# Nanobody recognition of an archaeal HTH arsR-type domain-containing protein

Target sequence: MKHKINISQLKKYDINQKIITALADSESRSILFSIIRKGKTATDLSESLKIPLSSVYKKLSDLEDLALILVEKYMISEKGRRFKTYRSRITKAEIIIKKLEPTLRLYGK

Starting nanobody binder, numbered sequentially along the chain: QVQLVESVGGLVQPGDSLRLSCAASGPNFDKLIIAWFRQVPGKEREFVSHIANPILEVYADSVEGRFTISRDSAKRTVYLQMNTLAPEDTAAYYCAATENPAGLRYLPEDYDSWGQGTLVTVSS

All structures here are computed models of target and binder, and the binding outcomes are predictions drawn from them, not measurements.

Design 1. L56Y+Y59F+Y106R is predicted to impair binding relative to the starting binder, the initial reference. In that reference, CDR2 pairs backbone to backbone with a target strand. Binder L56 rests against target L104 and L106, while binder Y59 bonds to the backbone of target L106 and G108 and lies against Y107. In CDR3, binder Y106 leans on target R89 and hydrogen-bonds to its backbone. An arginine there might repel R89, but the variant has no reliable pose, and no single mutation can be blamed.

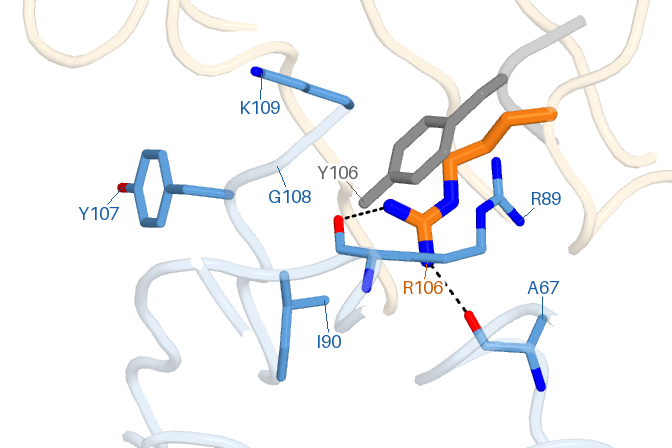
Binder Y106R near target R89, Y107 and K109, with the old side chain gray, the new one orange and target residues blue. Dashes in these pictures mark polar contacts in a single prediction; the text goes by what most predictions agree on, which may be fewer bonds.

Design 2. N53R+L56Y+Y59R is predicted to impair binding. All these sites lie in CDR2, where N53 only grazes target K12 and N16. The new arginines could bring positive charge near target K12 and R105, and Y59R removes the ring that lies on target Y107. These explanations are tentative, since the model cannot place the variant with confidence.

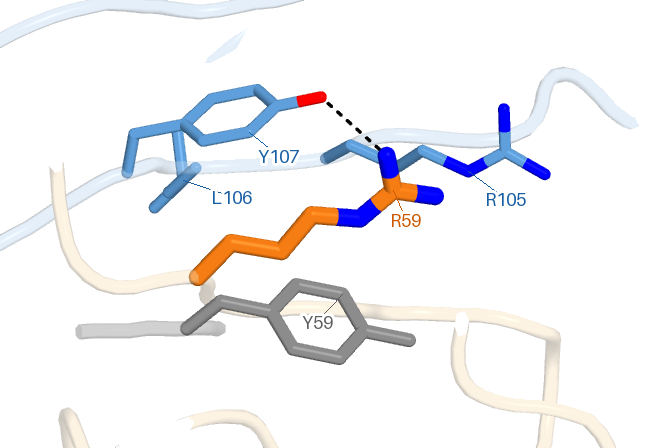
Binder Y59R with target R105, L106 and Y107.

Design 3. For N53F+E57D, the prediction is impaired binding. Binder E57 sits in the middle of the paired segment, bonding to the backbone of target L104 and L106 and forming a salt bridge with target R105. Aspartate keeps the charge but has less reach, while phenylalanine adds bulk at the edge of the interface. Without a dependable pose, their effects remain unresolved.

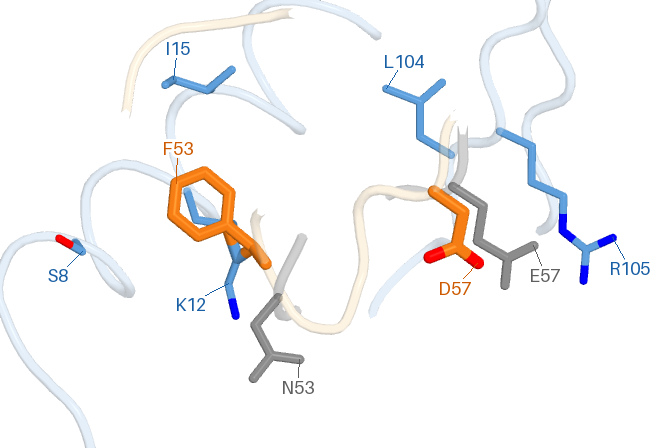
Binder E57D and N53F with target K12, I15, L104 and R105.

Design 4. I55N+Y106N is predicted to improve binding greatly and becomes the reference. Binder I55 lay against target E101. N55 hydrogen-bonds to that residue, rests on target T103 and bonds through its backbone to target N16, while keeping the pairing with target L104. Binder N106 only brushes target R89 and K109, but the pose shifts, and the backbones of binder L104 and R105 now bond to target R89. A polar residue plausibly suits the surroundings of position 55, and losing the tyrosine may let CDR3 settle differently, though neither mutation is tested alone.

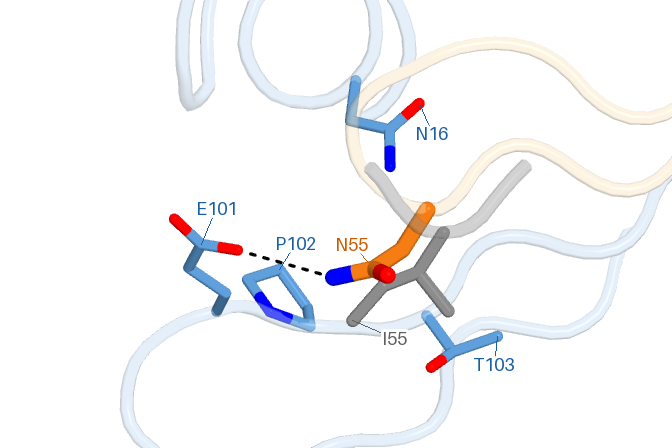
Binder I55N with target N16, E101, P102 and T103.

Design 5. R105N, in CDR3, is predicted to impair binding severely. In the reference, binder R105 hydrogen-bonds to target R89 through its backbone. Asparagine could in principle do the same, yet no credible pose emerges. The arginine side chain may help hold the loop in position, a role that the backbone bond alone does not reveal.

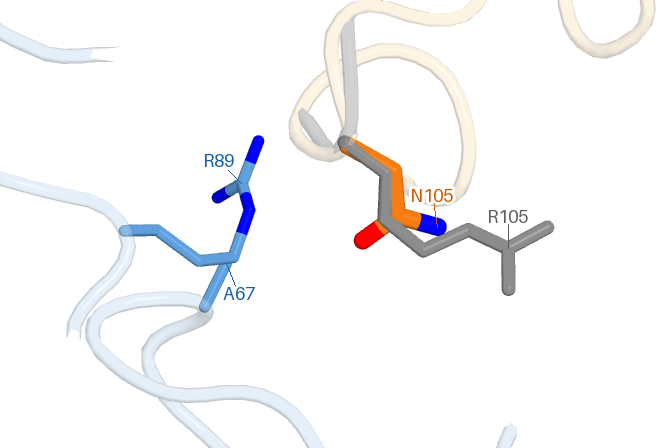
Binder R105N, overlaid on the reference pose, with target A67 and R89.

Design 6. Y59R+L104N+R105G is predicted to impair binding sharply, and its placement on the target is uncertain. Binder Y59 lies against target R105 and Y107 in the reference, so an arginine there would face a like charge. The other mutations alter the CDR3 residues whose backbones hold target R89, and glycine may loosen that loop. Given design 5, losing binder R105 could be enough to explain the result.

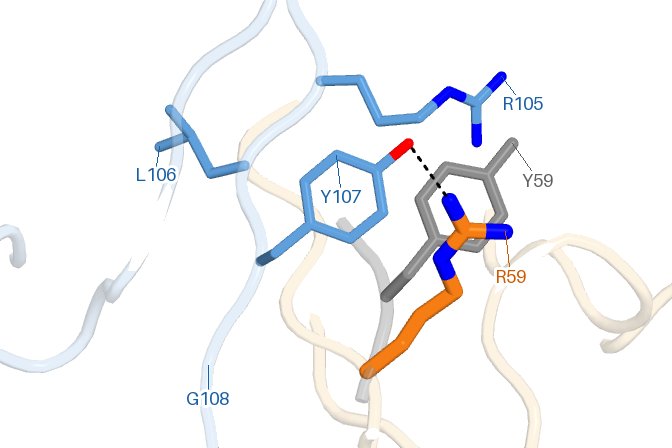
Binder Y59R with target R105, L106, Y107 and G108.

Design 7. With N55E+Y59W, binding is predicted to be strongly impaired. Binder E55 keeps its backbone bonds and reaches target Y13, K99 and T103, forming a salt bridge with K99, but gives up the bond to target E101. Binder W59 makes the same contacts as the tyrosine, while binder E57 no longer lies against target R105. An acid near target E101 or an oversized ring at position 59 may be costly, but the contacts do not clearly account for so large a loss.

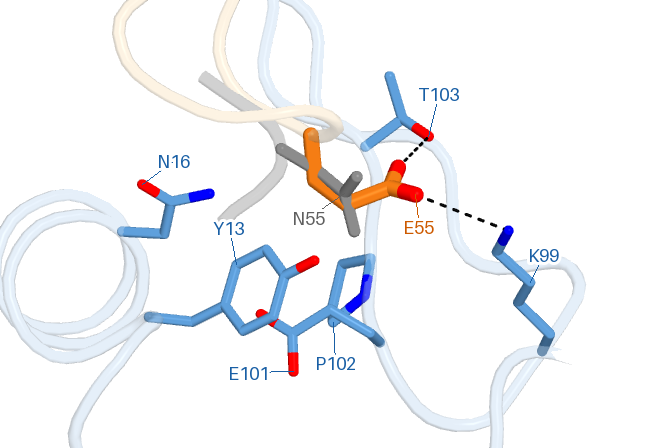
Binder N55E with target Y13, N16, K99, E101 and T103.

Design 8. N55R+L56Y is predicted to leave binding essentially unchanged, so design 4 remains the reference. Binder R55 keeps the backbone bonds and forms a salt bridge with target E101. Binder Y56 extends to target I19 while still touching target L104 and L106. Binder N53 gains a hydrogen bond to target N16, and binder Y59 loses contact with target R105. Larger side chains evidently fit at 55 and 56, at least together, without a net advantage.

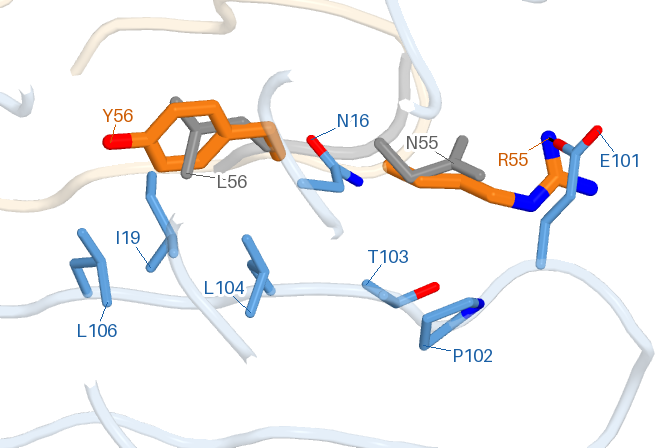
Binder N55R and L56Y with target N16, I19, E101, L104 and L106.

Design 9. L104K+R105Y is predicted to impair binding heavily. Both binder residues bond to target R89 through their backbones in the reference, whereas the variant finds no convincing pose. Moving the positive charge one position along CDR3 and putting a ring in its place apparently cannot substitute for the original arrangement.

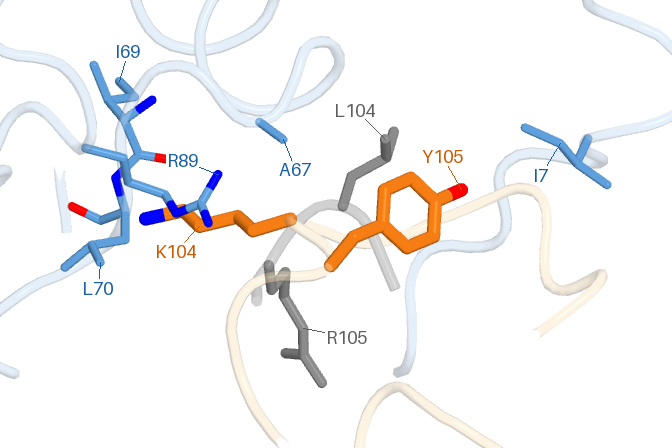
Binder R105Y and L104K, overlaid on the reference pose, with target I7, A67, L70 and R89.

Design 10. L56N+Y59M+R105D is predicted to impair binding greatly. It puts a polar amide against target L104 and L106, removes the ring beside target Y107 and reverses the charge at binder position 105. Aspartate might seem a natural partner for target R89, but there is no reliable pose to support such a pairing, and the accompanying mutations obscure its contribution.

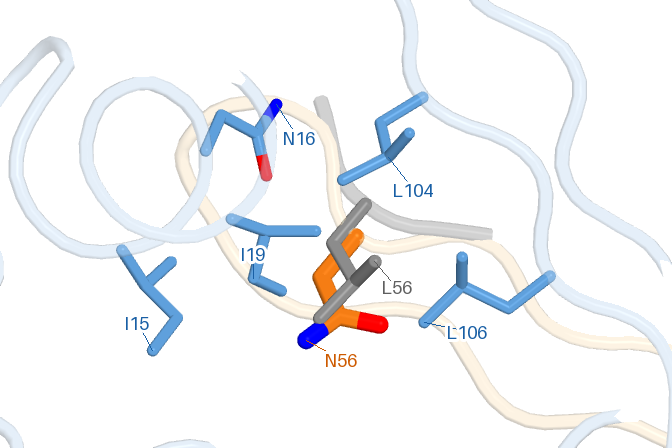
Binder L56N, overlaid on the reference pose, with target I15, I19, L104 and L106.

Design 11. A52L is predicted to improve binding and is carried into the new reference. The alanine in CDR2 makes no consistent contact, whereas leucine reaches I15 on a target helix. Nearby, binder N53 gains a bond to target N16, and binder N55 switches its hydrogen bond from target E101 to T103. Binder Y59 loses contact with target R105. Since the mutation stands alone, the gain belongs to it, most plausibly through the covering of a hydrophobic side chain.

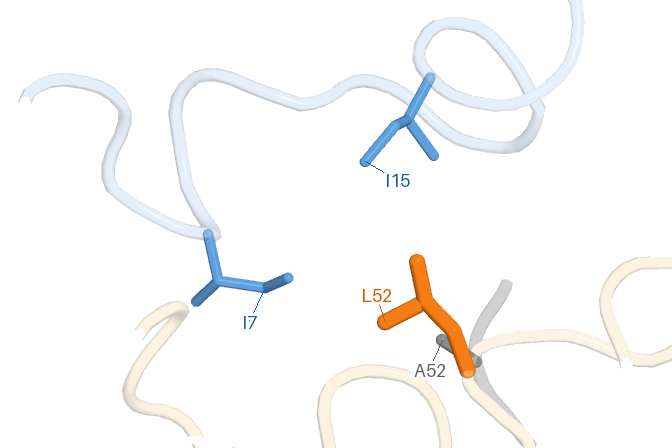
Binder A52L with target I7 and I15.

Design 12. L56V+V58T+P101V is predicted to improve binding and becomes the reference. Binder V56 still touches target N16 and L104 but no longer reaches target L106, which binder T58 contacts as the valine did. In CDR3, P101 lay against target N6 and I7, while V101 only skims target I15. Binder P54 now rests on target N16 and bonds to it through its backbone, and binder N55 bonds to the backbone of target E101. The bonds from binder N53 to target N16 and binder N55 to target T103 disappear. CDR2 may be better seated, but the credit is shared among the mutations.

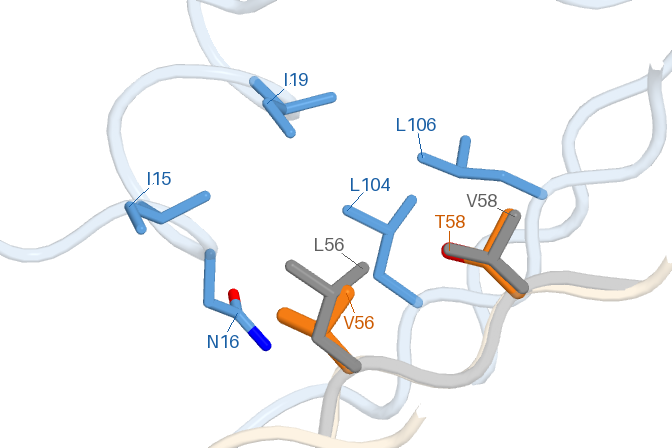
Binder L56V and V58T with target I15, N16, L104 and L106.

Design 13. V56L+R105L is predicted to impair binding severely, with no trustworthy pose. In the reference, binder V56 touches target N16 and L104, and binder R105 lies against target R89 as well as bonding to it. Leucine removes the closeness of like charges there, to no apparent benefit. Because earlier references accommodate L56, position 105 is the likelier cause.

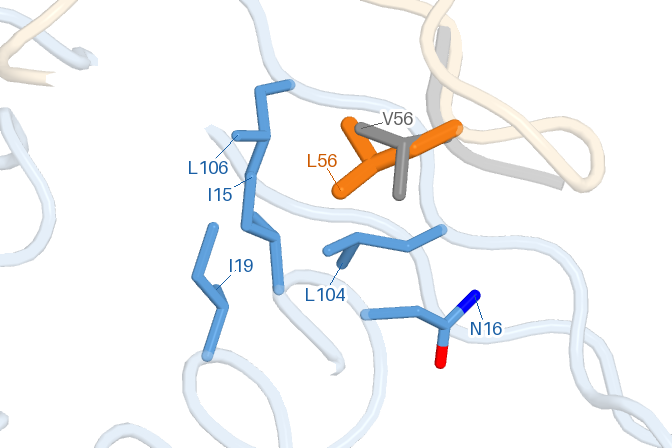
Binder V56L, overlaid on the reference pose, with target N16, I19, L104 and L106.

Design 14. A large impairment of binding is predicted for T58V+R105L. Binder V58 scarcely reaches target L106, and binder L105 has no lasting target contact. Binder L52 leaves target I15, and binder P54 loses its hold on target N16. New contacts from binder E64 to target K92 and binder N106 to target R89 evidently do not compensate.

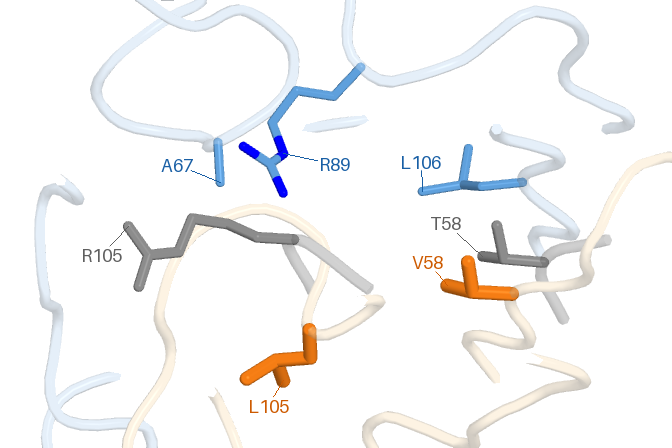
Binder R105L and T58V with target A67, R89 and L106.

Design 15. N106P is predicted to impair binding strongly. Binder N106 has no steady target contact, and proline merely grazes target R89. However, the backbone bond from binder R105 to target R89 is lost, as is that from binder N55 to the backbone of target E101. Proline restricts the backbone and lacks an amide hydrogen, so it probably distorts the part of CDR3 that meets R89.

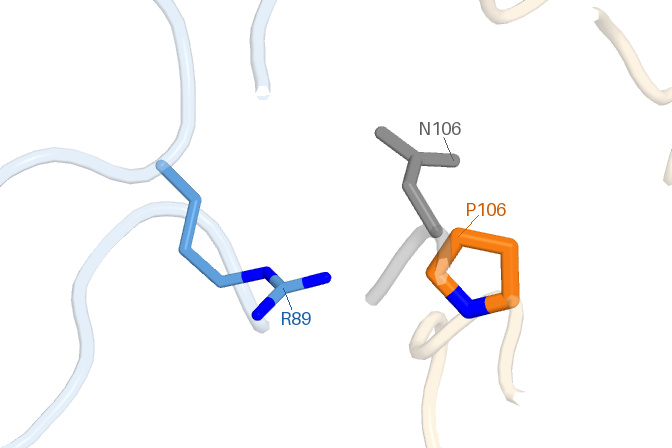
Binder N106P with target R89.

Design 16. V56L+T58V+N100K is predicted to impair binding greatly. Binder L56 regains target L106 and binder V58 keeps it, while CDR3 position 100 makes no regular contact as either residue. The pose shifts: binder P54 leaves target N16 and binder N55 no longer rests on target T103, although binder E64 gains packing on target K92 and binder L104 reaches target L106. The loss is consistent with V56 and T58 helping to seat CDR2, but an indirect effect of the lysine cannot be excluded.

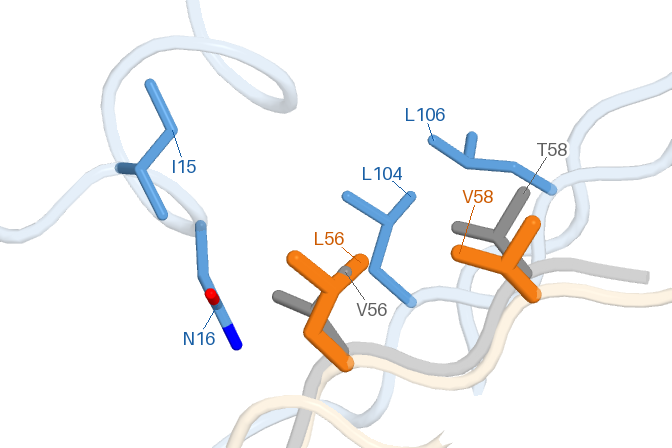
Binder V56L and T58V with target I15, N16, L104 and L106.

Design 17. R105L is predicted to impair binding severely. The leucine makes no stable contact, so the packing and backbone bond to target R89 both vanish. Binder L104 gains contact with R89, but both it and binder L52 leave target I15, and binder N55 loses its bond to the backbone of target E101. This mutation alone could account for designs 13 and 14. The spread of the losses suggests that binder R105 helps position both loops.

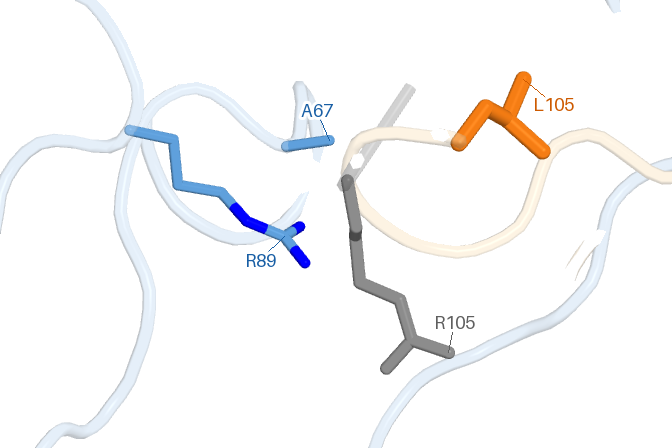
Binder R105L with target A67 and R89.

The best overall is design 12, which carries A52L+I55N+L56V+V58T+P101V+Y106N. It is predicted to bind far better than the starting binder, and its modeled interface is of moderate confidence.

Final binder sequence: QVQLVESVGGLVQPGDSLRLSCAASGPNFDKLIIAWFRQVPGKEREFVSHILNPNVETYADSVEGRFTISRDSAKRTVYLQMNTLAPEDTAAYYCAATENVAGLRNLPEDYDSWGQGTLVTVSS

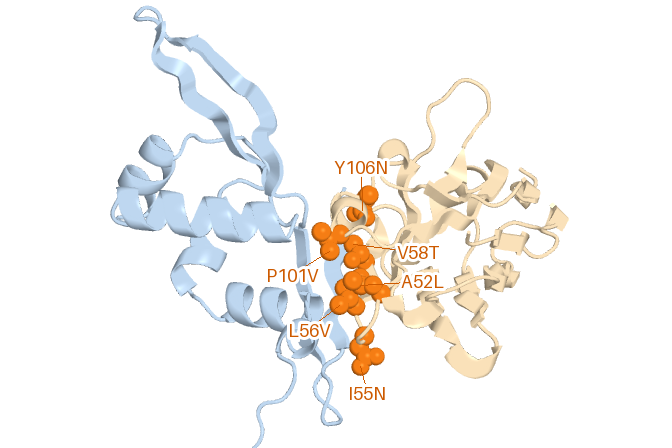
The final complex, with the target pale blue, the binder pale orange and side chains that differ from the start shown as orange spheres.

The predictions favor a binder whose residues 55, 57, 59 and 61 pair with the backbone of the target strand from L104 to G108. Along this strand, the best design keeps glutamate at 57 for target R105 and tyrosine at 59 against target Y107. Its framework residues D61 and E64 bond to target T91 and K92, though neither is varied here. Beside the strand, the models favor leucine at binder position 52, joining binder L104 on target I15. They also favor a polar residue at 55 near target E101, either asparagine or, alongside Y56, arginine. Binder V56, T58 and V101 are supported as a group, with binder P54 then meeting target N16.

In CDR3, the predictions favor arginine at 105 despite its nearness to target R89, together with a residue such as asparagine at 106 that lets the loop backbone reach that arginine. Replacing binder R105 and placing proline at 106 are the clearest things to avoid. Changes at 57 or 59 and an acid at 55 also fare poorly, though only in combination with other mutations. An added salt bridge or a larger side chain is not in itself enough to improve predicted binding.